The antibody covers a patch of Cas2, a CRISPR-associated endoribonuclease from Myxococcota, made up of an arginine-rich helix, the loop leading into it, and nearby strands and loops. Acidic side chains and exposed leucines lie among the positive charges. All structures here are computer models, and every effect on binding is an estimate that no experiment has tested.

Target sequence: MRRHYLVTYDISNDLRLRRVHAIVRDFGQAVQYSVFLARLNEAQRAELRRQLSQVIHHEEDQVLLFDLGLVHGVHEIELPRHEAIGRAIDSDTRRVVVI

Starting antibody Fv: VH: EVQLEQSGAELMKPGASVKISCKATGYTFTKHTIEWIKQRPGHSLEWIGEIDPRDDTTYYNEKVKGKVTFTADASSNTAYMQLSSLTSEDSAVYYCARDHRGLNYWGQGTTLTVSS VL: DIELTQSPATLSVTPGDSVSLSCRASQSIDQLLHWYQQKSHESPRLLIKYASILESGIPSRFSGSGSGTDFTLSINSVETEDFGVYFCQQVLELPITFGGGTKLDIK

Predicted structure:
Amino acid sequence: MRRHYLVTYDISNDLRLRRVHAIVRDFGQAVQYSVFLARLNEAQRAELRRQLSQVIHHEEDQVLLFDLGLVHGVHEIELPRHEAIGRAIDSDTRRVVVI
Amino acid sequence: EVQLEQSGAELMKPGASVKISCKATGYTFTKHTIEWIKQRPGHSLEWIGEIDPRDDTTYYNEKVKGKVTFTADASSNTAYMQLSSLTSEDSAVYYCARDHRGLNYWGQGTTLTVSS
Amino acid sequence: DIELTQSPATLSVTPGDSVSLSCRASQSIDQLLHWYQQKSHESPRLLIKYASILESGIPSRFSGSGSGTDFTLSINSVETEDFGVYFCQQVLELPITFGGGTKLDIK
């Protein structure tokens, strides 16, 4: 059972920032710079935490995971409840990916 | 106050090796990476690579692989860059810089001249 | 490698003019771009971080904008201390790369 998470981070070093970005993008999609939406079950959330803990400086950096509730919907492409002012969230899951 | 003080200018012959130092004061040395930047006369800034003094992790620009070695000494708060097999293409000003949300403090630069 | 193209190469202005300097990335770098100033015989100085955030101690006449591939550094009412070379830097991917620079000269 997956839940929506908002993952935000503030990393004070560009080397660690690149590492954190690379980790988080494997778990979710960017909606703004350093702000991601992810659909995670408990194992995926635990793995994300483990990978981030290996990279960040625990005194200088911050990563926050906000639980936004259960994933609902037939196709699992649902965005969590939100209001956009200005540019809407651009979801890659809305596109047909030809591989 | 954060300061990065580099070693003085070097005049070297082709084929030699040189080691440039960058002493950091005013902050906890292991909290931030040290970046190394090359600037040849009339050219832009070129990233050589970086070292994380926390765990000695290094990344090098592919262009300098095998020519450059970074080290860091936490007991003296000093980062080092060694250049080997010097050629005239290595003549430049070399900077160290601290990365904290951008390269926010720079050393004064070390001029390296390689001439036969 | 991500290439940064700065234009113009040289910009000649009179103190009091307002100017805009361009930096264009060869691929999207989101907002992961910094701007630096280098005066003659000096080390570079950080001006703008993450495209638009002014570094502490930098005068408010400097501002940055852009996201993706097109970025602009603006200087409202250029002062004599502003002449020098301006560089953009991308920090999305290794190798870290800089633009070729824009020289701001007195007319």

H: and L: mark the antibody's heavy and light chains, and residues without a prefix belong to the target. Numbering runs sequentially along each chain. Each step makes one or more swaps in the current lead, the best design so far.

## Step 1: H:Asp99Thr

In CDR-H3, H:Asp99 hydrogen-bonds to Asn13 and the backbone of Asp14 and rests against both, close to the like charge of Asp14. What happens with the neutral swap H:Asp99Thr?

Predicted affinity is lower, and the starting design stays. The variant has no reliable modeled pose. Losing aspartate's hydrogen bonds, or fitting in a branched side chain, may cost more than the relief from repulsion is worth.

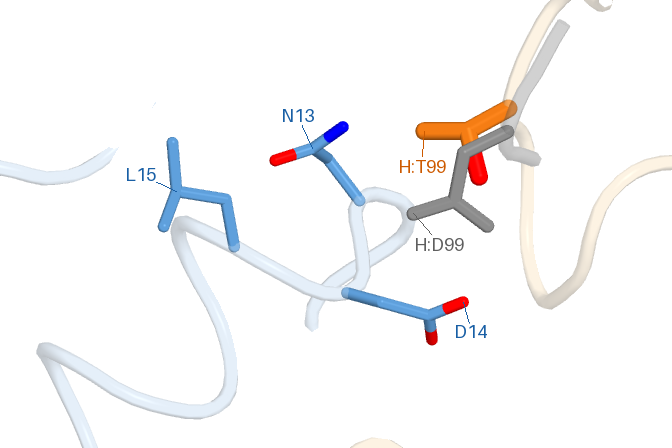
H:Asp99Thr, with the old side chain in gray, the new one in orange, and target residues Asn13, Asp14 and Leu15 in blue. The close-ups each come from a single predicted structure, whose polar contacts are dashed; a bond that most other predictions lack is treated as absent in the text.

## Step 2: H:Thr33Tyr + L:Leu32Arg + L:Val91Arg

H:Thr33 in CDR-H1 hydrogen-bonds to Asn13 and touches Leu15, L:Leu32 in CDR-L1 meets Tyr33, and L:Val91 in CDR-L3 lies against Asp14. How do a tyrosine and two arginines fare here?

The trio is inferior by the score and is dropped. No dependable pose emerges. Crowding or added positive charge near the basic helix could be responsible, but no single swap can be blamed.

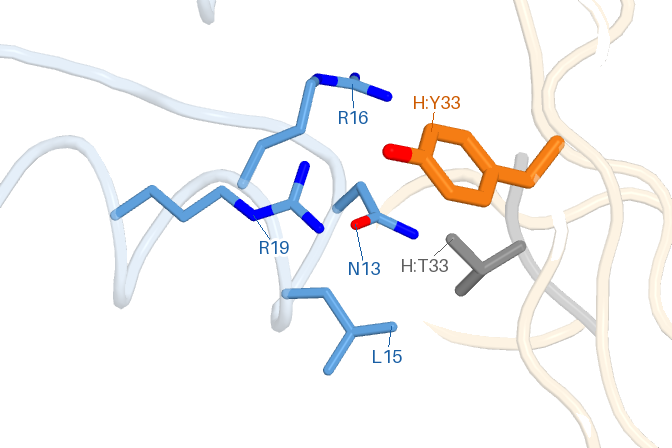
H:Thr33Tyr beside target residues Asn13, Leu15, Arg16 and Arg19.

## Step 3: H:Thr33Val + L:Leu32Met + L:Leu92Val

H:Thr33 contacts Asn13 and Leu15, L:Leu32 touches Tyr33, and L:Leu92 in CDR-L3 only grazes Arg18. What follows when they become valine, methionine and valine?

This is a predicted gain, and all three swaps enter the current lead. H:Val33 keeps Leu15 but gives up Asn13, L:Met32 settles against Leu17 and His21, and L:Val92 brushes Arg18, His21 and Arg25. Elsewhere, H:Lys31 loses its salt bridges, while H:Arg54 gains one to Glu60 and a hydrogen bond to His57. Flexible methionine may fit the helix better, though the credit belongs to the set.

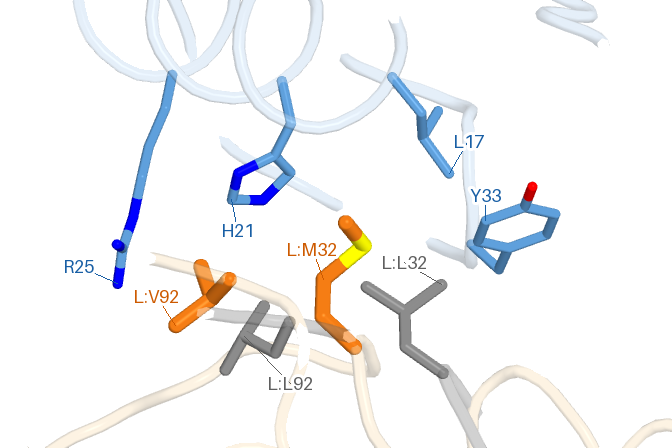
L:Leu32Met + L:Leu92Val with target residues Leu17, His21, Arg25 and Tyr33.

## Step 4: L:Asp30Asn + L:Tyr50Asn + L:Leu94Val

L:Asp30 in CDR-L1 forms a salt bridge with Arg25, hydrogen-bonds to His21 and touches Ala30. L:Tyr50 in CDR-L2 hydrogen-bonds to Asp14 and lies against Leu17 and Tyr33, while L:Leu94 in CDR-L3 leans on Arg18. What comes of neutralizing the first and shrinking the other two?

The result is a large predicted loss, so the current lead stands. The variant cannot be placed with confidence, plausibly because it sacrifices a charge pair and nonpolar packing at once.

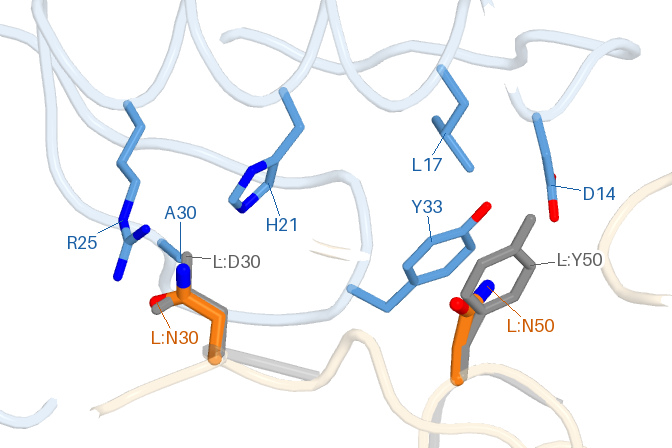
L:Asp30Asn + L:Tyr50Asn laid onto the earlier pose, near target residues Asp14, Leu17, His21, Arg25 and Tyr33.

## Step 5: L:Asp30Glu + L:Tyr50Asn + L:Val92Ile

Here the acid facing His21 and Arg25 grows longer, the ring on Leu17 and Tyr33 again becomes asparagine, and the valine skimming the helix gains a carbon. How does this combination compare with the current lead?

Predicted affinity is far lower, and nothing is kept. The pose is again uncertain. Suspicion falls on L:Tyr50Asn, shared with the previous step, but neither step isolates it.

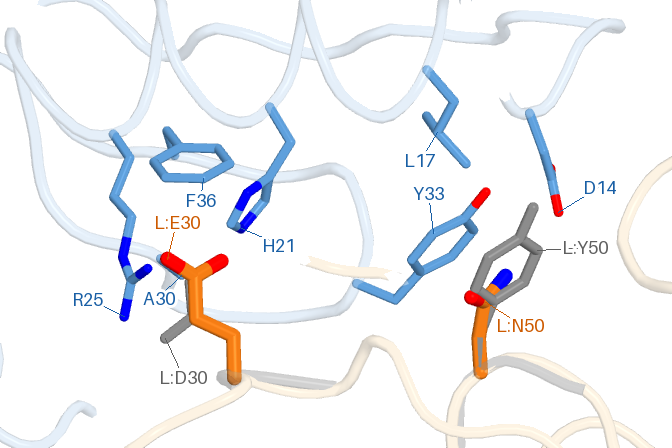
L:Asp30Glu + L:Tyr50Asn laid onto the earlier pose, near target residues Leu17, His21, Arg25, Tyr33 and Phe36.

## Step 6: L:Ile96Val

L:Ile96 in CDR-L3 rests against Arg18. What does trimming one carbon with L:Ile96Val do?

The swap is expected to reduce affinity and is set aside. Valine scarcely reaches Arg18. Heavy-chain contacts also rearrange, with H:Arg54 losing its bonds to His57 and Glu60 as H:Lys31 pairs with Glu60. Arginine's long stem offers a packing surface, which isoleucine probably reaches better.

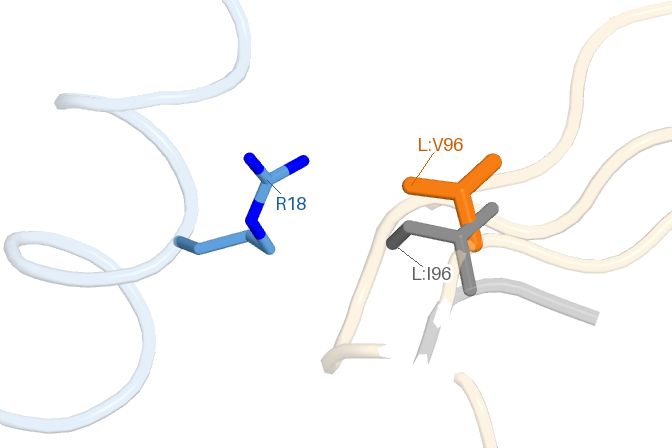
L:Ile96Val next to target residue Arg18.

## Step 7: H:Arg54His + H:Arg101Tyr + L:Val92Arg

H:Arg54 in CDR-H2 bonds with His57 and Glu60 but sits near the like charge of Arg16. H:Arg101 in CDR-H3 pairs with Asp10, and L:Val92 lightly touches Arg18, His21 and Arg25. What if both arginines become rings and the valine becomes arginine?

The variant is far inferior by the score and is discarded. Without a trustworthy pose, the likely causes are forfeited salt bridges and a new positive charge beside two target arginines, in unknown proportions.

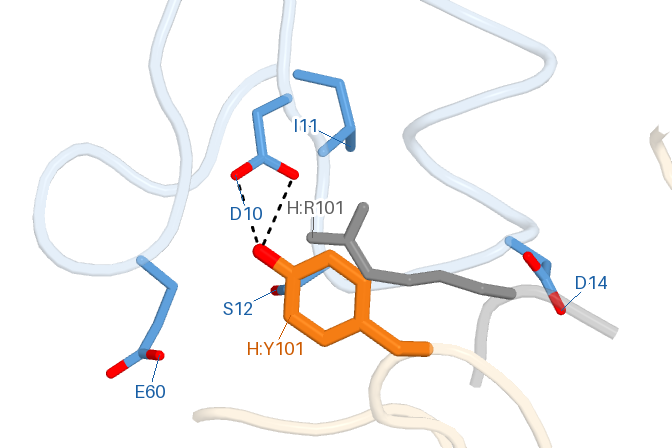
H:Arg101Tyr with target residues Asp10, Ile11, Ser12, Asp14 and Glu60.

## Step 8: L:Asp30Arg

L:Asp30 engages His21, Arg25 and Ala30. How does the interface respond to the charge reversal L:Asp30Arg?

A large predicted loss follows, and aspartate stays. The modeling finds no convincing pose. The swap presumably turns attraction to Arg25 into repulsion while adding bulk.

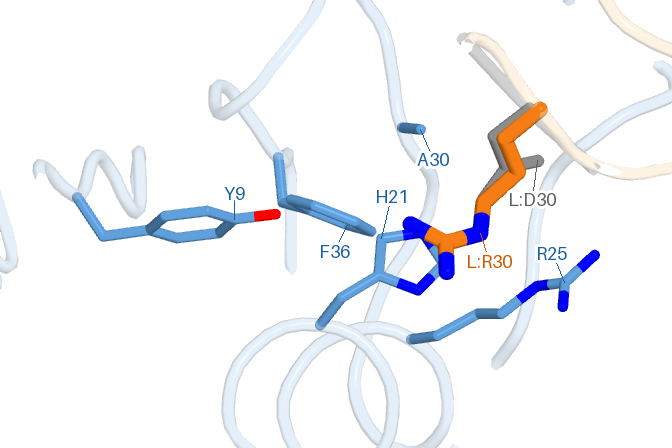
L:Asp30Arg laid onto the earlier pose, among target residues Tyr9, His21, Arg25, Ala30 and Phe36.

## Step 9: L:Tyr50Glu

L:Tyr50 covers Leu17 and Tyr33 and hydrogen-bonds to Asp14. What is the effect of L:Tyr50Glu alone?

It is expected to reduce affinity sharply, so tyrosine is retained. No reliable pose is found. Glutamate would bring a like charge toward Asp14, but the two asparagine variants also fare poorly, which suggests that the missing ring is the common problem.

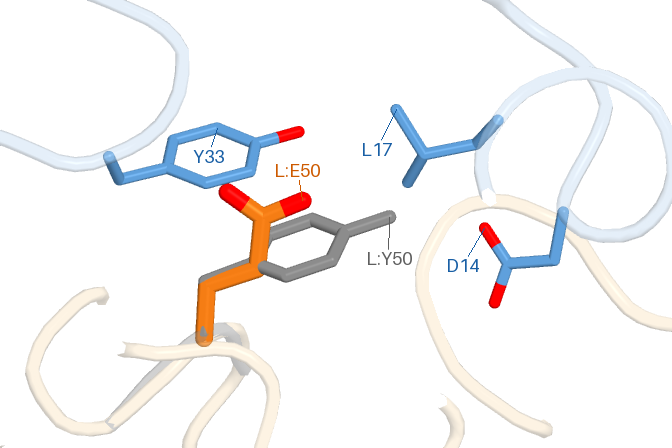
L:Tyr50Glu laid onto the earlier pose, beside target residues Asp14, Leu17 and Tyr33.

## Step 10: H:Lys31Ile + L:Gln31Leu + L:Ile96Phe

H:Lys31 in CDR-H1 has only glancing contact with Asn13 and Glu60. L:Gln31 in CDR-L1 lies against Gln32 and Tyr33, and L:Ile96 meets Arg18. What do two new hydrophobic side chains and an aromatic ring bring?

Predicted affinity is lower, and the current lead is unchanged. H:Ile31 touches Glu60, L:Leu31 finds no steady partner, and L:Phe96 contacts Asp14 and Leu15 instead of Arg18. The antibody shifts, gaining hydrogen bonds to Ser12 and Asn13 but losing the salt bridges from H:Glu50 to Arg18 and from H:Arg54 to Glu60. That trade may explain the result.

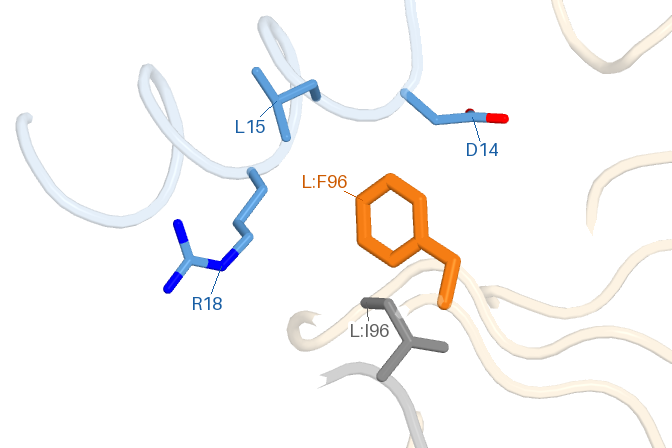
L:Ile96Phe with target residues Asp14, Leu15 and Arg18.

## Step 11: L:Val92Ser

L:Val92 just skims Arg18, His21 and Arg25. Does the small, polar replacement in L:Val92Ser make a difference?

By the score it is far inferior, and valine remains. The pose becomes uncertain, and valine's light contacts do not explain so large an effect. It may help shape CDR-L3 or shield neighboring interactions from water.

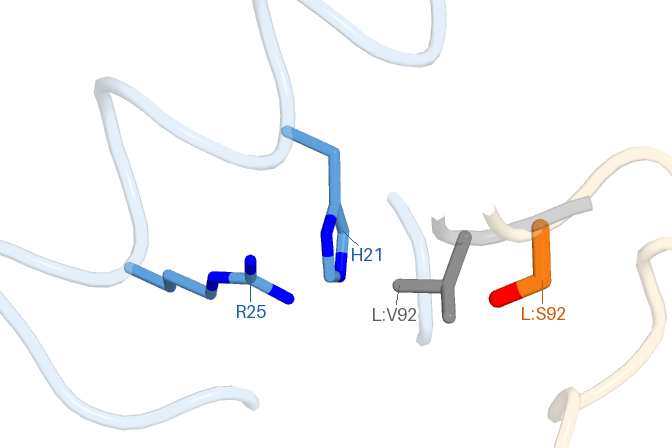
L:Val92Ser near target residues His21 and Arg25.

## Step 12: L:Ile96Gly

L:Ile96Gly removes the whole side chain that lies against Arg18. What does opening this space do?

The predicted loss is large, and the swap is rejected. No pose can be assigned confidently. Glycine probably leaves a cavity and loosens the loop, consistent with the milder loss for valine.

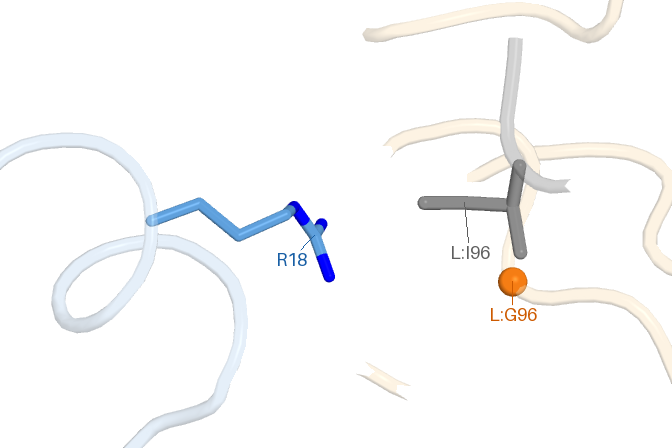
L:Ile96Gly beside target residue Arg18.

## Step 13: L:Gln31Asn

L:Gln31 reaches Gln32 and Tyr33. How does L:Gln31Asn, the same amide on a shorter stem, perform?

Predicted affinity is much lower, so glutamine is kept. The variant lacks a dependable pose. Reach may matter here, since leucine, also shorter than glutamine, makes no steady contact in step 10.

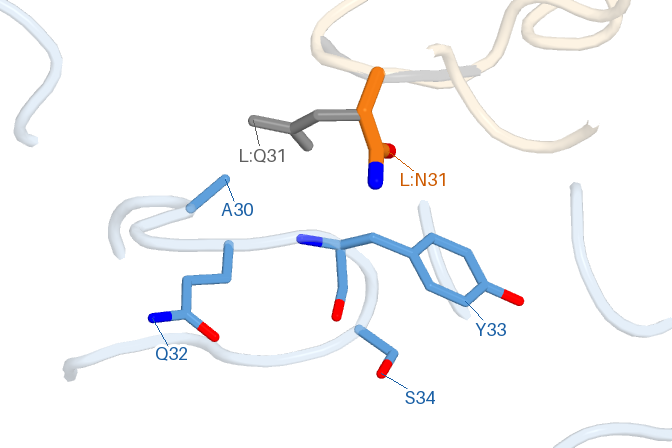
L:Gln31Asn laid onto the earlier pose, with target residues Ala30, Gln32, Tyr33 and Ser34.

## Step 14: H:Asp52Tyr

H:Asp52 in CDR-H2 hardly reaches Asn13 and Leu15. What happens when H:Asp52Tyr puts a large ring there?

The swap is expected to enhance affinity greatly and joins the current lead. Tyrosine lies against both Asn13 and Leu15. H:Thr57 also meets Leu15, and the backbones of H:Lys31 and H:His100 gain hydrogen bonds to Asn13 and Asp14, respectively. Some contacts lapse, including L:Met32 with Leu17 and the hydrogen bond from L:Tyr50 to Asp14. An aromatic face likely covers the exposed leucine much better than a short, charged group can.

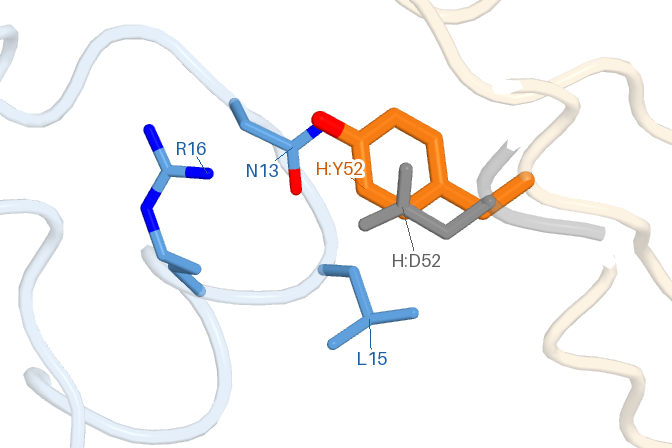
H:Asp52Tyr with target residues Asn13, Leu15 and Arg16.

## Step 15: H:Asp99Ala

In the current lead, H:Asp99 sits against Asp14, acid beside acid, without its original hydrogen bonds. What does H:Asp99Ala do in this setting?

The variant is superior by the score and becomes the current lead. Alanine still touches Asp14, and the backbone of H:Gly102 gains a hydrogen bond to that residue. H:Val33 and L:Met32 regain Leu15 and Leu17, respectively, while H:Thr57 leaves Leu15. Relief of repulsion probably helps, but threonine also removes the charge in step 1 and gives a predicted loss. Alanine's smaller size, or the changed surroundings, may make the difference.

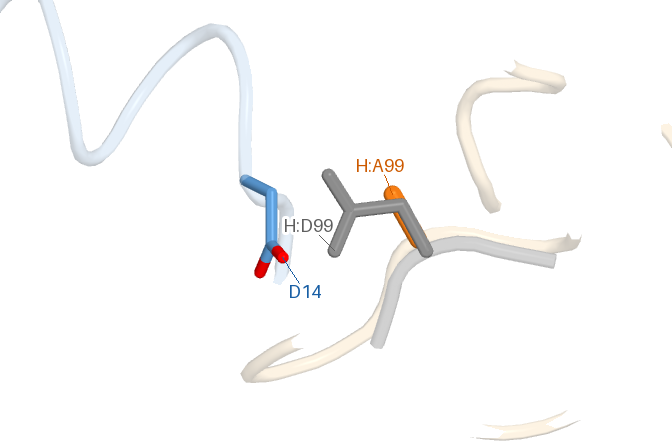
H:Asp99Ala next to target residue Asp14.

## Step 16: H:Arg54Lys

H:Arg54 still hydrogen-bonds to His57 and pairs with Glu60, close to Arg16. How does H:Arg54Lys, which preserves the charge, compare?

Predicted affinity is essentially unchanged, and arginine stays. Lysine only brushes His57, the salt bridge disappears, and H:Tyr52 loses its contact with Leu15. Less repulsion from Arg16 might offset these losses, but the contacts do not settle the matter.

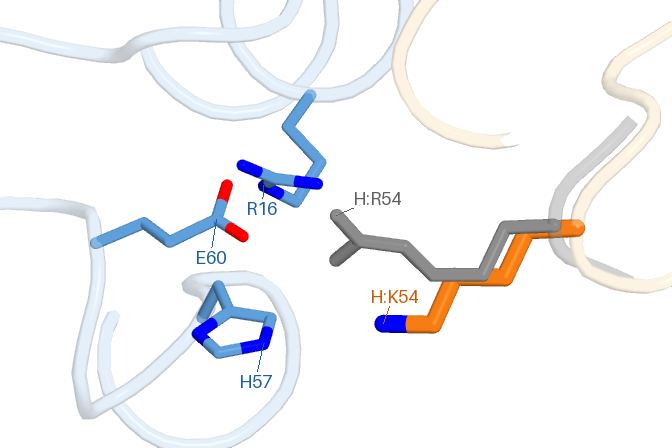
H:Arg54Lys among target residues Arg16, His57 and Glu60.

## The final design

The best design overall comes from step 15 and carries H:Thr33Val + H:Asp52Tyr + H:Asp99Ala + L:Leu32Met + L:Leu92Val. Its predicted affinity is far higher than that of the starting antibody, and its interface is modeled with confidence.

Final sequence: VH: EVQLEQSGAELMKPGASVKISCKATGYTFTKHVIEWIKQRPGHSLEWIGEIYPRDDTTYYNEKVKGKVTFTADASSNTAYMQLSSLTSEDSAVYYCARAHRGLNYWGQGTTLTVSS VL: DIELTQSPATLSVTPGDSVSLSCRASQSIDQMLHWYQQKSHESPRLLIKYASILESGIPSRFSGSGSGTDFTLSINSVETEDFGVYFCQQVVELPITFGGGTKLDIK

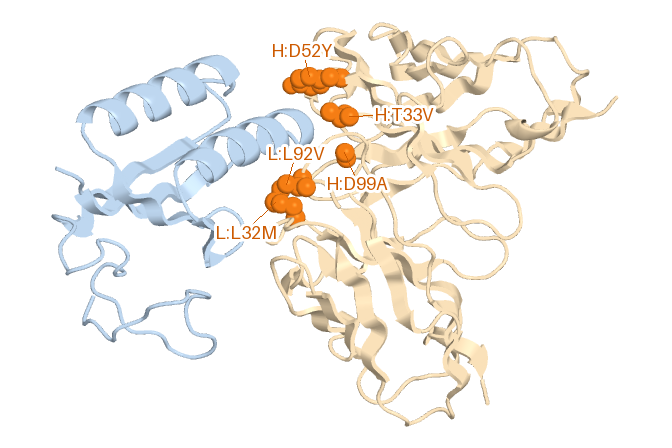
The whole final complex, with the target in pale blue, the antibody in pale orange, and side chains that differ from the start as orange spheres.

## What this target wants

At the start of the helix, the predictions favor an aromatic side chain at H:52, where tyrosine covers Asn13 and Leu15 and, in the final model, hydrogen-bonds to Arg16. With that ring in place, they favor a small, neutral residue at H:99, next to three CDR-H3 residues whose backbones hydrogen-bond to Asp14.

On the light chain, they favor an acid at L:30 facing His21 and Arg25, glutamine at L:31 reaching Gln32, and tyrosine at L:50 over Leu17 and Tyr33. Valine suits L:92 and isoleucine suits L:96, though both make little direct contact. H:Val33 and L:Met32 give the helix's leucines nonpolar cover but are supported only as part of a set. The final model also pairs H:Glu50 with Arg18 and H:Arg101 with Asp10, neither tested alone, while the bridge from H:Arg54 to Glu60 appears dispensable.

The predictions argue against a positive charge at L:30, loss of the ring at L:50, shorter side chains at L:31 or L:96, and a polar residue at L:92.